The binder covered a stretch of β-strands and adjoining loops on a bacterial nuclear transport factor 2 family protein, a surface that mixed hydrophobic side chains with small polar ones. It was an 85-residue minibinder, with two helices following an acidic N-terminal stretch.

Target sequence: MNTAEGVLDLHRVAINDRDLEAYRATMHFPFTYQNYSGVALTIATAADVGSAAQLPWNIILRSDPKWRQTTFDTVEAVARSVSSAVFKVRFRRIDDGGRASGAYQAIWIATFRDGRWGIQFRHNLGLEEA

Starting binder: GEDEDDDDDDDEDEEEEEEFLRRMIDVRKEALEIQREVIEEIMEDNDGDDDDTKDIIKILREQPRFLERQLESVQRKYERLQRSH

A model of the two together, with the target as the first chain:
Amino acid sequence: MNTAEGVLDLHRVAINDRDLEAYRATMHFPFTYQNYSGVALTIATAADVGSAAQLPWNIILRSDPKWRQTTFDTVEAVARSVSSAVFKVRFRRIDDGGRASGAYQAIWIATFRDGRWGIQFRHNLGLEEA
Amino acid sequence: GEDEDDDDDDDEDEEEEEEFLRRMIDVRKEALEIQREVIEEIMEDNDGDDDDTKDIIKILREQPRFLERQLESVQRKYERLQRSH
């Protein structure tokens, strides 16, 4: 499947599985992670993932040690172009007992480059509140 | 003499930091350029009227400011390091 929606789901699944090779395969570089509170990370190449840049599951577990997986409540393509797709994602973090924390929202942006879709940007917006 | 590595270690630390900062500048410039291109394409194709789309586009238009500020900060660190030599 070479679709923006497909690679977005594979990216989420790779994070849930703590699968480094699958995670890298869903990305485009340079990759940017930002959150609204001013944290930003730019990863230059696939080789930097897990070496120069911390893995997302390690970051998540440090701040939420009960986290076991992330589930999407909604995935909405809110804007598209010929080479970009912007998704608003609402998600919850689930513990071993199946309990969800609060709702979170993010913008995930996929781009079509080098003949495939890949995740180019993740922008965590934090708790879902307007 | 023997190999004495304190001076070499100091030179390597500064060269590593300088190269790291230069790389971060180059990568962040490229990321910023890509981010701006994506936003421009999205705005052209989604001159939209949907409230959710407008809200997301507004958020996206502010995102380059984060990268710009970080780029300026890294550039200032790089310039200070170069001036120390």

All structures and changes in binding came from computation, not measurement. Each round added mutations to the parent, the best design up to that point.

## Round 1

A31L+D45I+Q63Y+Q70E probably sank affinity far below the parent's. In the parent, binder A31, D45 and Q70 lay against target P30, S81 and A40, respectively, and binder Q63 hydrogen-bonded to target H123. The variant could not be placed reliably, so no single mutation could be blamed.

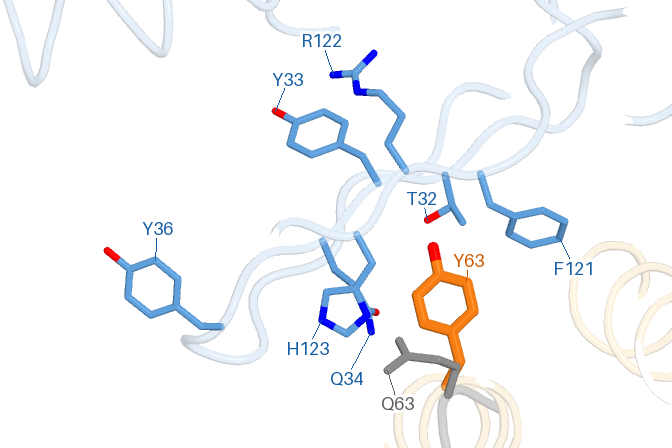
Q63Y near target Q34, F121 and H123, with the old side chain gray, the new one orange and target residues blue. Here and below, any dashes link polar atoms that lie close in one sampled model; a bond that most other predictions lack is treated as absent in the text.

## Round 2

For R23Y+E41R+L60K+Q70K, the predicted call was much worse. Binder R23 had formed a salt bridge with target D48, E41 had hydrogen-bonded to target S81, S83 and S84, and L60 had covered target V86 and I107. No dependable pose emerged, though reversing the charge beside the serines and putting lysine on a hydrophobic patch were plausible costs.

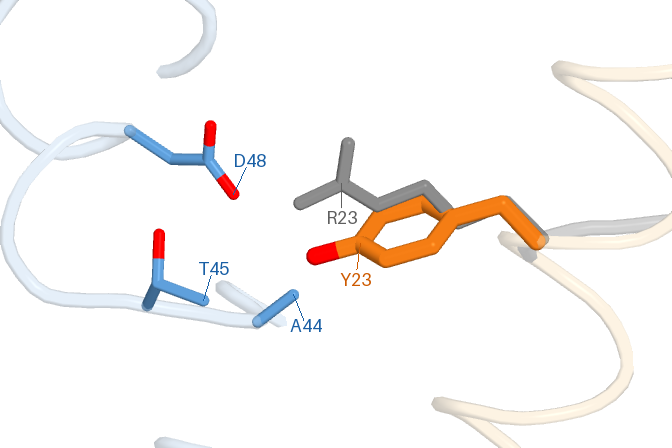
R23Y, laid onto the parent's pose, near target A44, T45 and D48.

## Round 3

Predicted binding strength for D5F+Q63F was higher than the parent's, and both mutations were carried forward. Binder F63, on helix 2, gave up glutamine's hydrogen bond to target H123 but rested against both H123 and I107. Binder position 5, in a loop, made no lasting contact before or after, so the ring at 63 was the likelier cause. Elsewhere, binder E41 and D45 gained hydrogen bonds to the backbone of target S83 and V82, respectively.

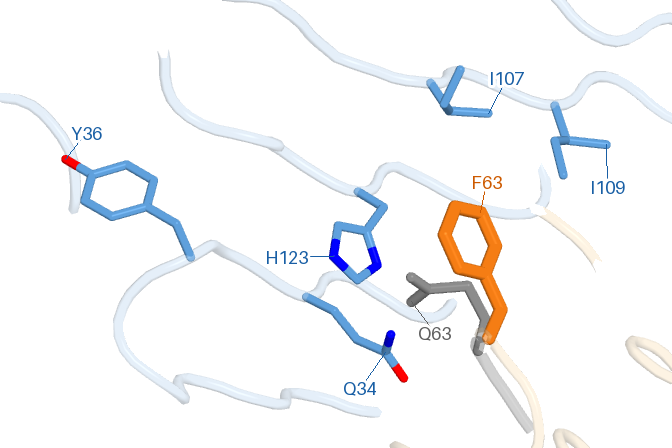
Q63F among target Q34, I107, I109 and H123.

## Round 4

With I34A+Q35N, the binder was expected to bind less tightly. On helix 1, I34 had reached target P30, Q120 and F121, whereas alanine only grazed Q120. Binder N35 kept glutamine's contact with target F121, which suggested that the lost hydrophobic bulk at 34 mattered more.

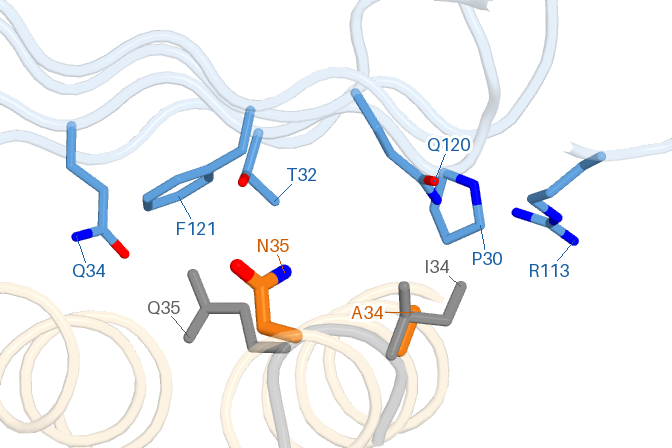
I34A+Q35N beside target P30, Q120 and F121.

## Round 5

I34V+E41Y+L67I was modelled as a weaker binder than the parent. The shorter V34 no longer reached target F121, and Y41 merely brushed target S81 and S83, where glutamate had made hydrogen bonds. Binder I67 gained contact with target T32, apparently too little to compensate.

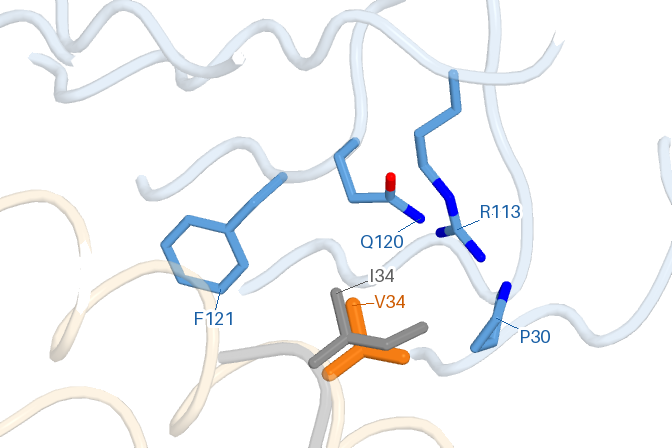
I34V beside target P30, R113, Q120 and F121.

## Round 6

I56V+Q70N was predicted to bind the target about as well as the parent, which was retained. Binder V56 still met target V78, and binder N70 still met target A40. Both helix 2 side chains lost a carbon but kept their partners, which probably explained the tolerance.

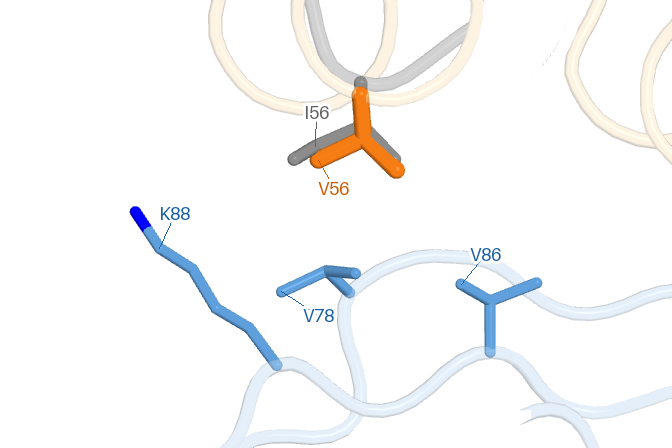
I56V near target V78, V86 and K88.

## Round 7

The computed affinity of E41W+I56L fell far below the parent's. Binder W41 lost glutamate's hydrogen bonds to target S81 and S83, the pose shifted, and binder D45 let go of the target V82 backbone. Binder L56 kept target V78 and added I107, so the bulky indole at a polar site looked the likelier problem.

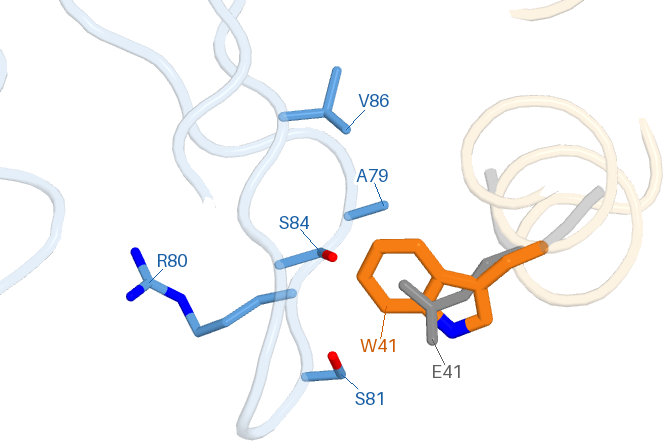
E41W near target R80, S81 and S84, with the parent laid onto the new pose.

## Round 8

For E4Y+E17R+D52K+L67I, the predicted call was better, and it became the parent. Binder K52 formed a salt bridge with target E76, a charge that aspartate could not complement. Binder I67 settled against target T32, where leucine had only skimmed Q34 and T42. Binder positions 4 and 17 had no stable contacts. Either helix 2 mutation could have helped, but neither was tested alone.

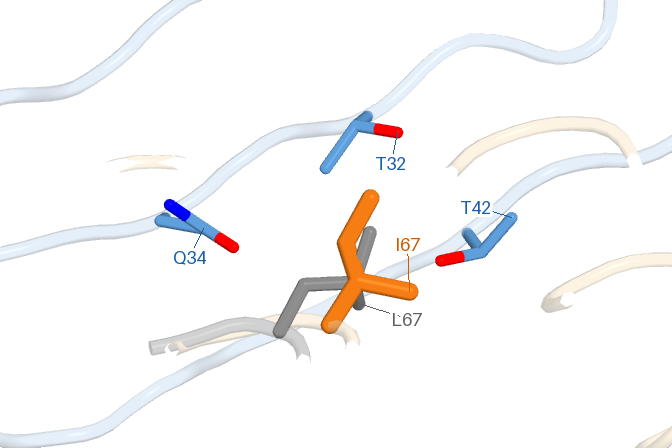
L67I near target T32, Q34 and T42.

## Round 9

Modelled binding strength for V27N+E41L+N46D was far lower than the parent's. Binder V27 had touched target T42 and A44, and binder N46 had hydrogen-bonded to the target R80 backbone. The variant had no trustworthy pose to explain the loss, although leucine's side chain could not have replaced the hydrogen bonds from binder E41 to target S81 and S83.

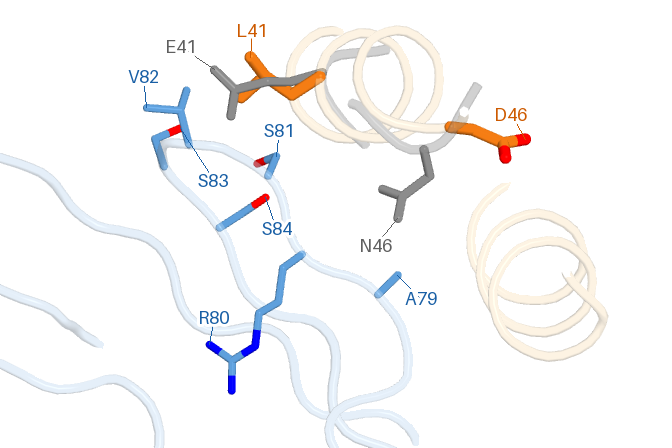
E41L+N46D, laid onto the parent's pose, along target A79 to S84.

## Round 10

With I34D+I42A+I56V+F66A, the binder was expected to bind much less tightly. Binder I42 had nestled among target A79, R80, S81 and V86, and F66 had leaned on target Q34 and H123. Both alanines made only faint contact. Binder D34 found a salt bridge with target R113, and V56 added target I107, but the lost hydrophobic packing seemed to outweigh these gains.

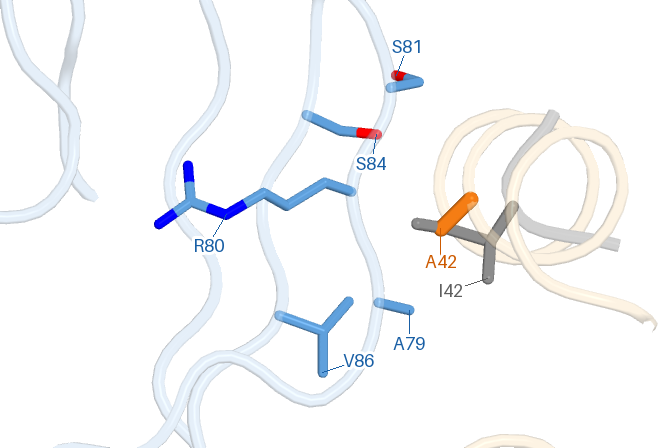
I42A among target A79, R80, S81 and V86.

## Round 11

A31T+I42N was predicted to be a far weaker binder than the parent. Binder N42 hydrogen-bonded to target S84 and the R80 backbone but gave up V86, while T31 sat more loosely against target P30 than alanine had. The new polar bonds were apparently a poor trade for a close nonpolar fit.

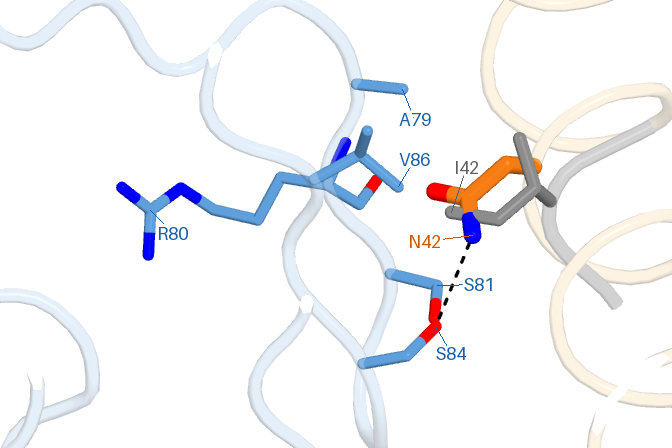
I42N among target A79, R80, S84 and V86.

## Round 12

R23K+Q70T+Q82K bound the target better in the prediction and was carried forward. Binder T70 only grazed target A40, losing glutamine's hydrogen bond to its backbone, and neither lysine held a lasting contact. Binder V27 picked up target P30 and binder F66 regained target G38, but contacts at the mutated positions did not explain the gain.

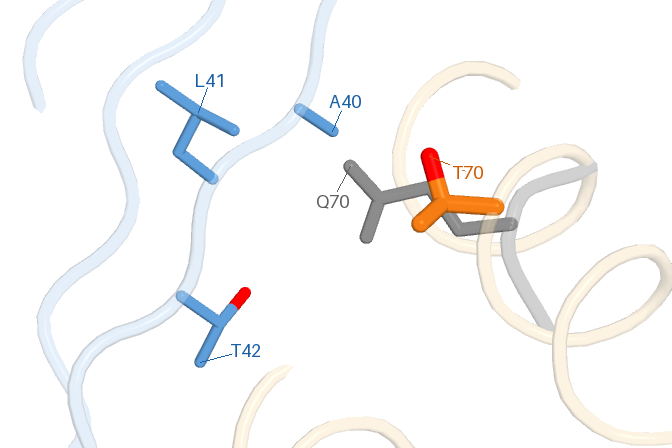
Q70T beside target A40, L41 and T42.

## Round 13

The predicted affinity of D45M+F63T dropped far below the parent's. Binder F63 had covered target I107, I109 and H123, whereas T63 offered only a hydrogen bond from its backbone to target Q34. Binder M45 stayed against target S81 but lost the bond to the V82 backbone. Both losses could have contributed.

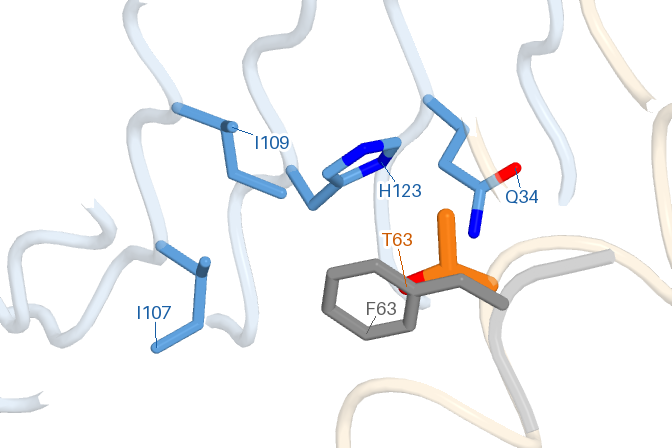
F63T among target Q34, I107, I109 and H123.

## Round 14

For V38E+F63W+I67L, the computed call was much worse. The larger W63 met target F121, R122 and H123, leaving I107 and I109, and L67 loosened against target T32. Binder E38 hydrogen-bonded to target S84 and touched T111, but brought a charge into partly hydrophobic surroundings. Binder I34 also lost target Q120 and F121, suggesting a wider disturbance of the fit.

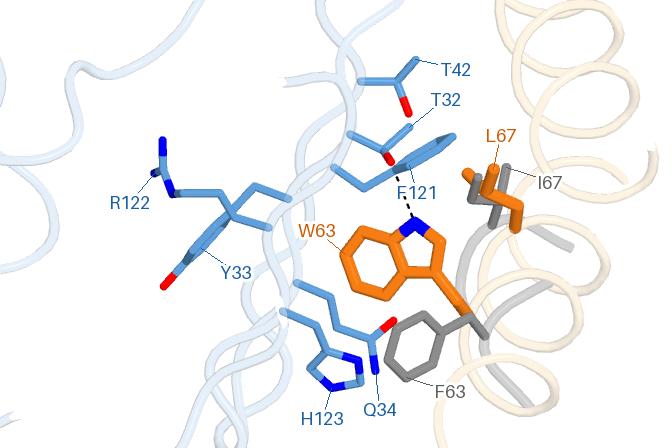
F63W+I67L near target T32, F121, R122 and H123.

## Round 15

Binding strength for A31L+Q35A+I42F was predicted to be far lower than the parent's. Binder L31 reached more of the target, adding T32 and F121, but binder I34 lost target P30, perhaps through crowding. Binder A35 could not keep the hydrogen bond to target Q34, and F42, despite its size, retained only target A79.

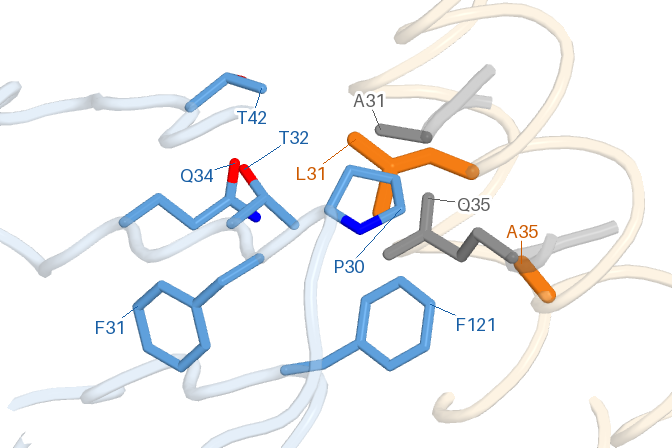
A31L+Q35A near target P30, T32, Q34 and F121.

## Round 16

With V27I+R28Y, the binder was expected to bind more tightly, and both mutations were kept. Binder R28 had touched only target T42, while Y28 lay across L41 and T42 and hydrogen-bonded to the T42 backbone. Binder I27 kept target T42 and A44 but lost P30. Tyrosine's fit along the strand was the likelier benefit, though it was not isolated. Elsewhere, binder Q35 moved its hydrogen bond from target Q34 to H123.

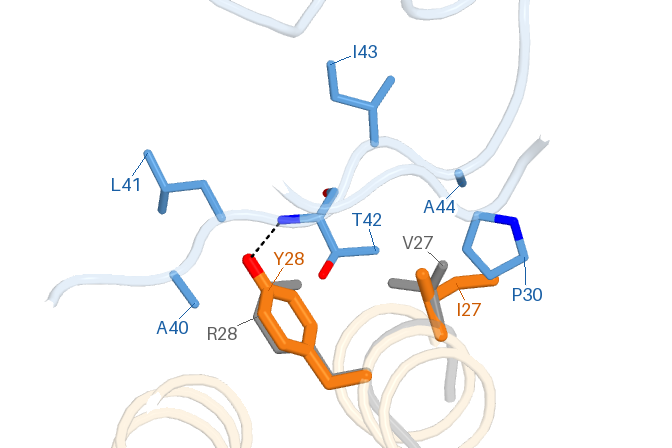
V27I+R28Y beside target P30, L41, T42 and A44.

## What the target wanted

The best design came from round 16 and also carried the mutations of rounds 3, 8 and 12. It was predicted to bind far better than the start, with a confidently modelled interface.

Final binder: GEDYFDDDDDDEDEEEREEFLRKMIDIYKEALEIQREVIEEIMEDNDGDDDKTKDIIKILREFPRFIERTLESVQRKYERLKRSH

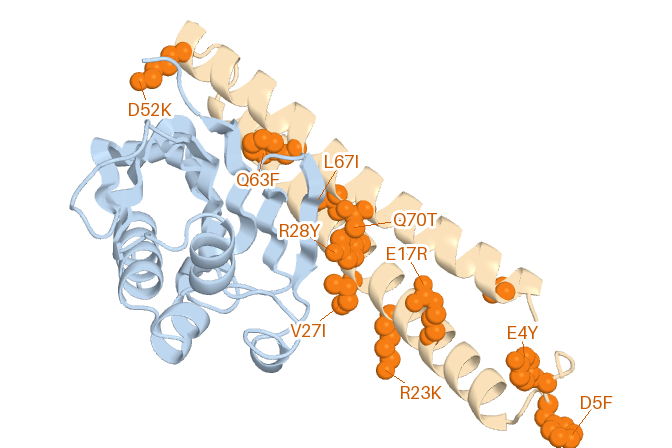
The final complex, with the target pale blue, the binder pale orange and side chains that differ from the start as orange spheres.

On binder helix 1, the predictions favored isoleucine at 34, against target P30 and F121, and at 42, against target A79 and V86, with a small alanine at 31. They also favored hydrogen-bonding side chains along target R80 to S83, supplied by binder E41, D45 and N46, and a tyrosine at 28 beside target L41 and T42.

On helix 2, they favored phenylalanine at 63 against target I107 and H123, a positive charge at 52 facing target E76, and hydrophobic side chains at 56, 60, 66 and 67. Binder position 70 accepted several neutral polar residues.

The changes to avoid were replacing binder E41 with a hydrophobic, aromatic or positive residue, shrinking I34, enlarging A31, and swapping I42 or F63 for something smaller, more polar or bulkier. Because mutations always came in groups, each of these preferences remained an inference.